# Tuning a nanobody against an Rx N-terminal domain

The target, an Rx N-terminal domain-containing protein from Solanoideae: MAYGAITCLMRTIHQSMELTGCDLQPFYEKLECLRAILEKPWKATDDVEALTSLEAEITELAYSAEDMIDLVSSKVFIAQNVEERSRSMWELLFVLEQALECIDSTMKQWMATSYRMKDLKVQTYLLPVYLNML

The starting binder, a nanobody of 119 residues: QVQLVESGGGLVQPGGSLRLSCAASGSISFILLVGWYRQAPGEQRESVASMDLNDEIDYADSVKGRFTISRDNAKNTVALQMNSLKPEDTAVYYCHALGIDGKSSVDYWGQGTQVTVSS

Structure prediction before any mutation:
């Protein structure tokens, strides 16, 4: 469920890169890592209700992100001039950053519940990477 | 906050040239796009030229081939070389920058410089 939803989101990001020409590879690679975490088999001692609820939340976040990315990617594609394109490209990066922050946060709760891990690094993936590429 | 200051406006004869300059100062995160707008009396402000971070440029159809936008990132300046000026180019010219402030884009405007093309 969540694994498949993240896979669909990764596909949408790839299509957005092709449509807009934006380098979104860091977002794709981050989601690839997050998806791999969901491959962990559940143990008999796991809180199945909590993990199922967190995976449903990740699934909903991923589908909502796809819809937003599709909308803003279309704005970049149809832009009539450099100014419209610049505004829409920034909107796309902002939408991606917010989406990944939400998914990452929920994934950390999933990992804490599943692995009984309490401290995970908070990571800002978007603004530093984008600003360095400019 | 970013401040934009234009210079180089004035009175010129038809067929003449002017070079506008815009200096940026203040606390800037990043500038995504710079450009020039103009507004003649009783008309809406219109885009004249725009340049993004990749040096991709748009010109208004009415100025293509006559105006050239350029920038100097070391000095935080942008310039508009205006050649073959026509009376129709008479307007107040505004420097424009699209910047990032936190997670939001922000428009910055200069106060404008008058360009008058008259015989």

The site combines a helical face of the target, running from V82 to F94, with a loop near its C terminus that includes L131 and L134. The helix offers a small nonpolar patch at V82, opposite charges at E83 and R87, and aromatic surface at W90 and F94. All three of the nanobody's binding loops, CDR1, CDR2 and CDR3, reach this site. Residues are numbered sequentially along each chain, without an antibody numbering scheme.

Every structure and outcome here comes from computation, and none from a binding measurement. Each trial mutates the binder and is compared with the baseline, the best design up to that point.

## Trial 1: D58L/L98Y

Binder D58, in CDR2, lies against target N81 and V82 and hydrogen-bonds to the V82 backbone. Binder L98, in CDR3, rests on target R87. The double mutant is predicted to bind worse and is set aside.

No reliable pose emerges. Leucine cannot make the aspartate's side-chain hydrogen bond, and tyrosine may crowd R87, but the two effects cannot be separated.

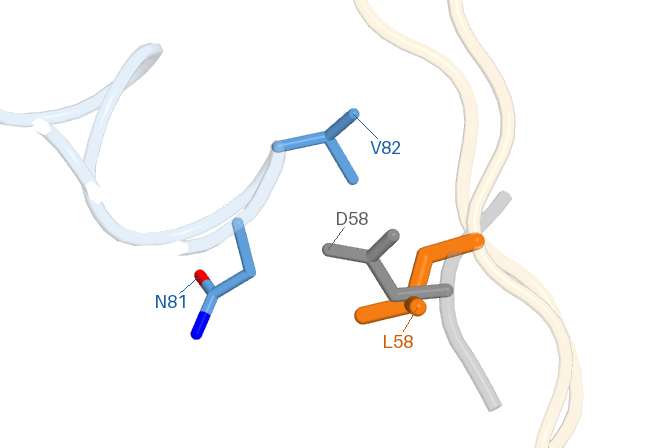
The D58L mutation beside target N81 and V82, with the old side chain in gray, the new one in orange and target residues in blue. Here and below, any dashes link polar atoms that lie close in one sampled model; a bond that most other predictions lack is treated as absent in the text.

## Trial 2: L33A

In CDR1, L33 nestles against V82, E83 and S86 of the target helix. With alanine there, the nanobody is expected to be a weaker binder, so leucine stays.

The variant cannot be placed with confidence. A methyl group probably falls short of the surface that leucine covers.

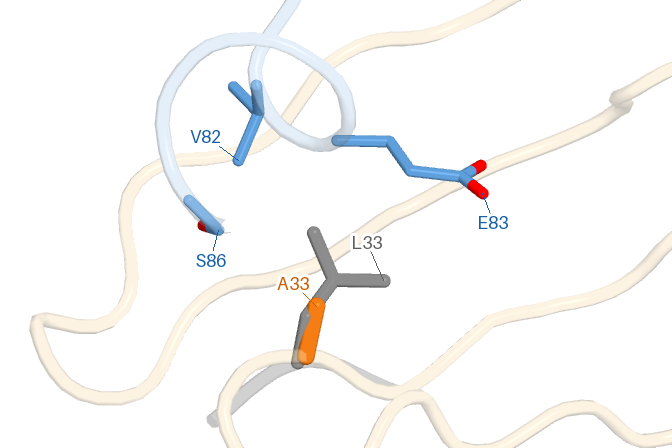
L33A laid onto the earlier design's pose, with target V82, E83 and S86.

## Trial 3: I100G

The CDR3 residue I100 touches both W90 and L131 of the target. Removing its side chain leaves predicted binding about the same, and the baseline is retained.

Glycine only grazes W90, and binder K103 leaves target F94. Meanwhile binder D52 gains a salt bridge with target R85, and binder L98 and S105 settle on target S86 and W90, respectively. These gains may offset the losses.

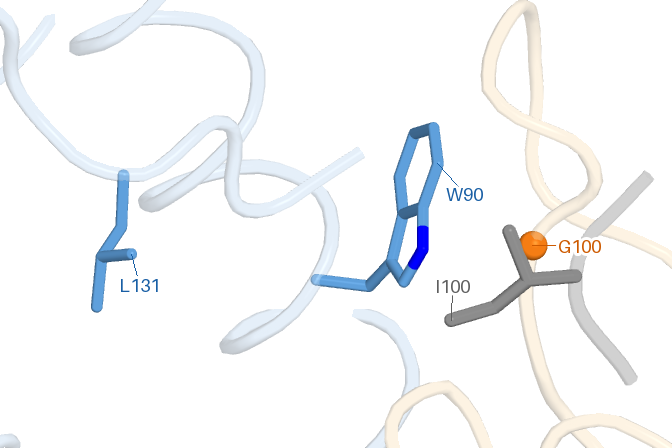
I100G with target W90 and L131.

## Trial 4: D58F

This mutation replaces the binder aspartate that contacts target N81 and bonds to the V82 backbone. The variant is predicted to bind worse and is dropped.

Its pose is uncertain. As with leucine in trial 1, a nonpolar side chain cannot accept a hydrogen bond, which suggests that this spot needs a polar partner more than added hydrophobic surface.

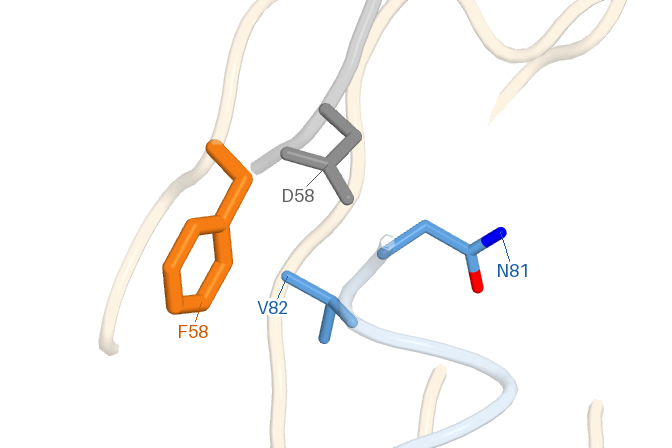
D58F next to target N81 and V82.

## Trial 5: L33W/S50K/I100M

Binder L33 sits on target V82, E83 and S86, S50 in CDR2 brushes E83, and I100 contacts W90 and L131. Changing all three gives what is expected to be a weaker binder, and none is kept.

There is no dependable structure to inspect. Tryptophan may fit poorly in the space that leucine fills, although either of the other mutations could contribute.

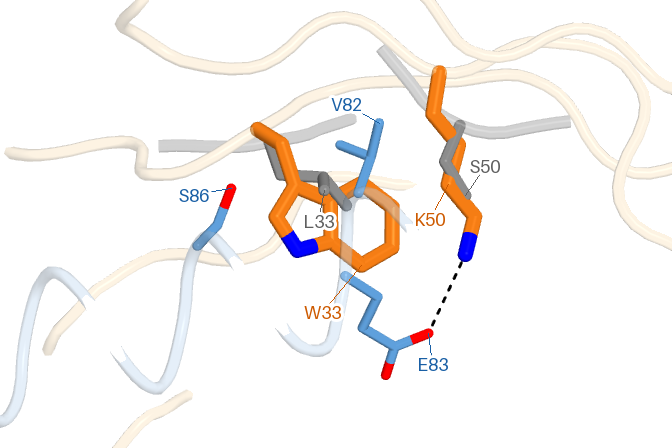
L33W and S50K near target V82, E83 and S86.

## Trial 6: L53F

In CDR2, L53 leans on L134, the target's last residue. The phenylalanine variant is predicted to bind worse than the baseline and is not adopted.

No convincing pose is found, so the contacts offer no explanation. The result applies to the ring in these particular surroundings.

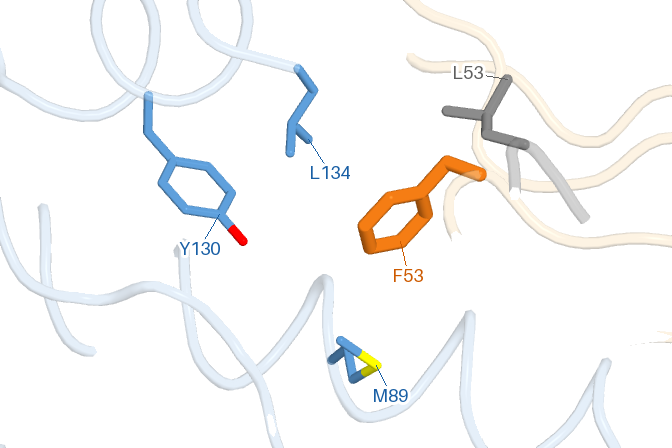
L53F with target M89, Y130 and L134.

## Trial 7: L33M/I57V

Binder L33 covers target V82, E83 and S86, while I57 in CDR2 makes only glancing contact with V82. Although both substitutions are conservative, the pair is expected to be a weaker binder and is discarded.

The binding mode is again unresolved. All three replacements of L33 accompany a loss, hinting that its branched shape matters, though only alanine is tested alone.

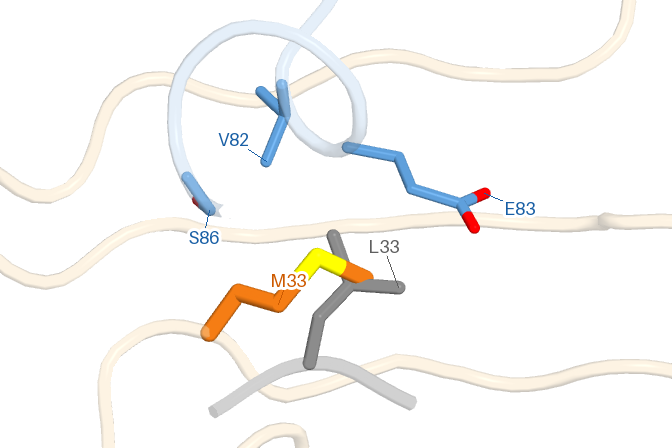
L33M against target V82, E83 and S86.

## Trial 8: F30Y/S50D/I57Y

F30 in CDR1 rests on target L131, and binder S50 and I57 lightly touch target E83 and V82, respectively. Together the mutations are predicted to bind worse, leaving the baseline unchanged.

No pose can be trusted. Aspartate at position 50 might be repelled by E83, but this trial cannot distinguish that from the effects of the tyrosines.

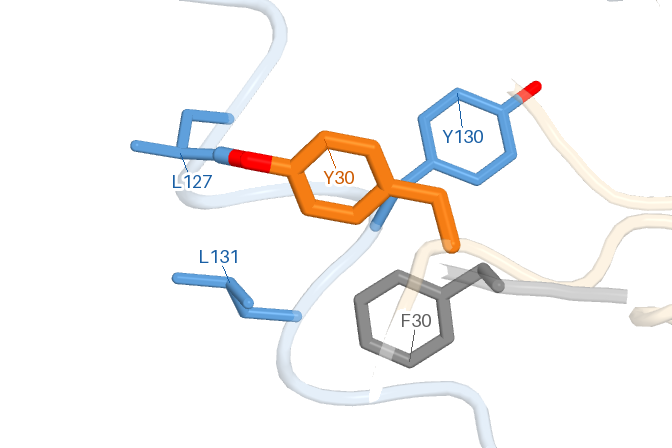
F30Y near target L127, Y130 and L131.

## Trial 9: F30R

Here the binder phenylalanine on target L131 gives way to a flexible, positively charged side chain. The variant is predicted to bind better and becomes the baseline.

R30 has no steady partner on the target. The new contact lies elsewhere, in a hydrogen bond from binder S105 to target R87. The benefit may be indirect, through the way the loops settle, and the contacts do not fully explain it.

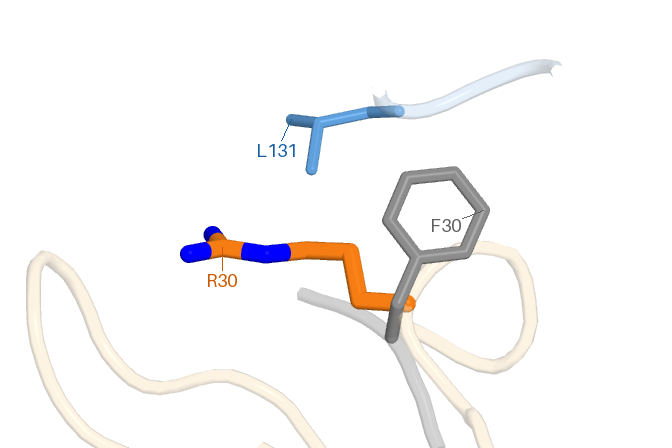
F30R beside target L131.

## Trial 10: L53F/D101E/S105P

Binder L53 touches target L134, D101 in CDR3 has no consistent target contact, and S105 hydrogen-bonds to target R87. This combination is expected to be a far weaker binder, so the F30R design remains the baseline.

The complex has no credible pose. Proline removes the serine hydroxyl and restricts the backbone, but the loss cannot be assigned to any one mutation.

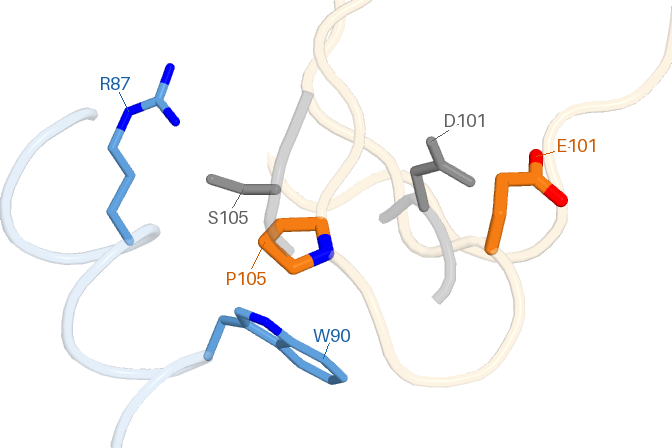
S105P and D101E with target R87 and W90.

## Trial 11: L53F

The leucine on target L134 is now changed alone, in the design carrying R30. The result is predicted to bind far worse and is not carried forward.

Once more the pose is undetermined. L53F is enough to cause a large loss in this background, so trial 10 says little about D101E or S105P.

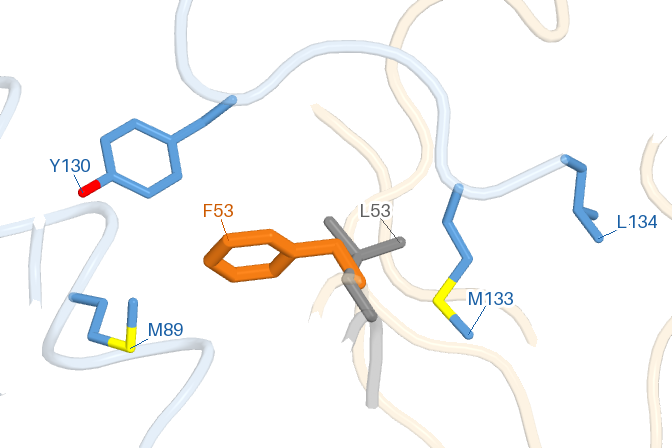
L53F among target M89, Y130, M133 and L134.

## Trial 12: I100G/D101E

In the baseline, binder I100 lies on target W90, and the neighboring D101 makes no lasting contact. The double mutant is expected to be a stronger binder, and both mutations enter the baseline.

The binder's G100 and E101 only skim W90, but S104 gains a backbone hydrogen bond to it. Glycine may free CDR3 to bring its main chain toward the tryptophan. Since I100G makes little difference in trial 3, the gain could depend on D101E, on R30 or on both.

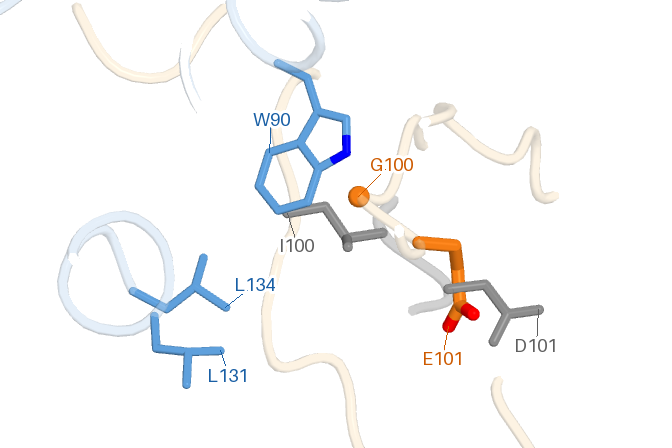
I100G and D101E with target W90, L131 and L134.

## Trial 13: R30F/I31V/G100I

Binder R30 now lies against target W90, G100 grazes it, and I31 in CDR1 has no stable contact. Restoring the original residues at 30 and 100 while shortening 31 yields a design predicted to bind far worse. The baseline stands.

F30 returns to target L131 and I100 to W90, while V31 finds no steady partner. Binder K103 gains a salt bridge with the target's E101. However, the backbone hydrogen bonds from binder G102 and S104 to W90 disappear, as does the contact of binder L98 with target S86. A close approach of the CDR3 backbone seems more valuable than the restored hydrophobic contacts.

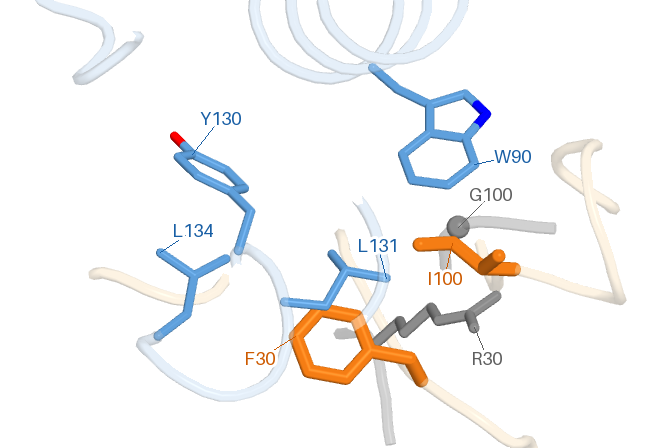
R30F and G100I with target W90, Y130, L131 and L134.

## Trial 14: L53F/S104K/S105P

At this stage binder L53 only brushes target M133, S104 bonds through its backbone to target W90, and S105 hydrogen-bonds to target R87. The triple mutant is predicted to bind better and takes over as the baseline.

The pose shifts. F53 fits among target C22, R85, S86 and M89, while P105 rests on W90 and K104 scarcely touches it. In CDR1, I28 gains a backbone hydrogen bond to target N132, and R30 lies along target L93 and forms a salt bridge with E97.

The shift plausibly gives the phenyl ring a pocket unavailable in earlier backgrounds, and proline's ring suits the flat face of tryptophan. The credit belongs to the combination in this setting.

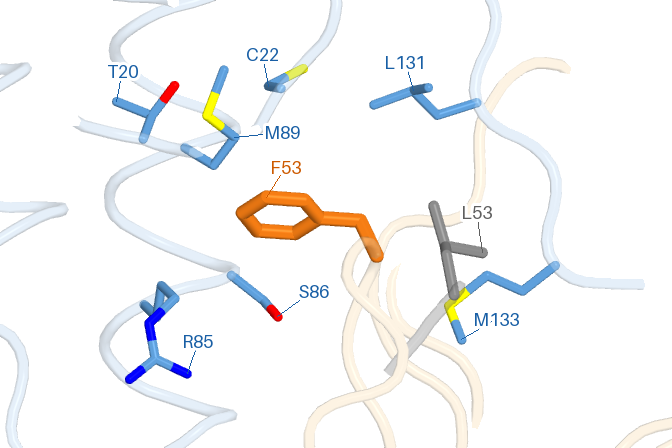
L53F with target T20, C22, R85, S86, M89, L131 and M133.

## Trial 15: P105E

Binder P105, which lies on target W90, becomes glutamate. The variant is expected to be a weaker binder, and proline is retained.

E105 still touches W90 and forms a salt bridge with target R87, while binder K103 gains polar contacts with target Q98 and E101. Yet binder I28, R30 and G102 lose their hydrogen bonds to target N132, V129 and W90, respectively. Proline may hold a loop shape that supports these bonds, and the added charge pairs apparently do not compensate.

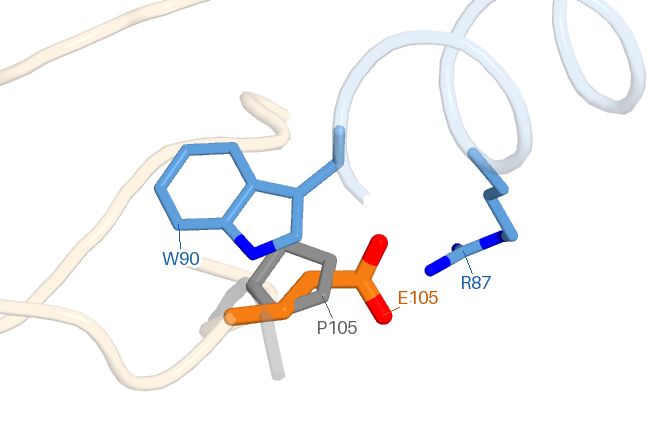
P105E beside target R87 and W90.

## The resulting design

The best design, from trial 14, carries F30R/L53F/I100G/D101E/S104K/S105P. It is predicted to bind far better than the start, with a confidently modelled interface.

Its sequence: QVQLVESGGGLVQPGGSLRLSCAASGSISRILLVGWYRQAPGEQRESVASMDFNDEIDYADSVKGRFTISRDNAKNTVALQMNSLKPEDTAVYYCHALGGEGKKPVDYWGQGTQVTVSS

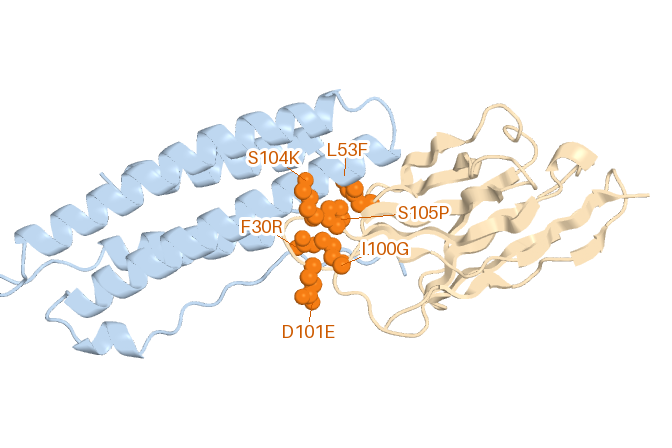
The whole final complex, with the target in pale blue, the binder in pale orange and side chains that differ from the start as orange spheres.

## What this target wants from a binder

The predictions favor a binder that surrounds target W90. Binder R30, L32 and P105 supply side-chain packing, while the backbone at G102 and K103 supplies hydrogen bonds. Glycine at 100, adopted together with glutamate at 101, appears to suit this approach.

Toward the start of the target helix, the predictions favor leucine at binder position 33 and a hydrogen-bond acceptor such as aspartate at 58. Binder D52 and E56 pair with target R85, D107 with R87, and R30 with E97. The target's C-terminal loop takes backbone hydrogen bonds from binder I28, S29 and I31, with nonpolar cover from I31, V34 and M51. These contacts come from the final model, and many are untested by mutation.

The changes to avoid are shrinking or reshaping L33, making position 58 nonpolar, and trading P105 for a salt bridge at the expense of backbone hydrogen bonds. Phenylalanine at 53 is favored only with the remodelled CDR3 and shifted pose, so it should not be transferred on its own.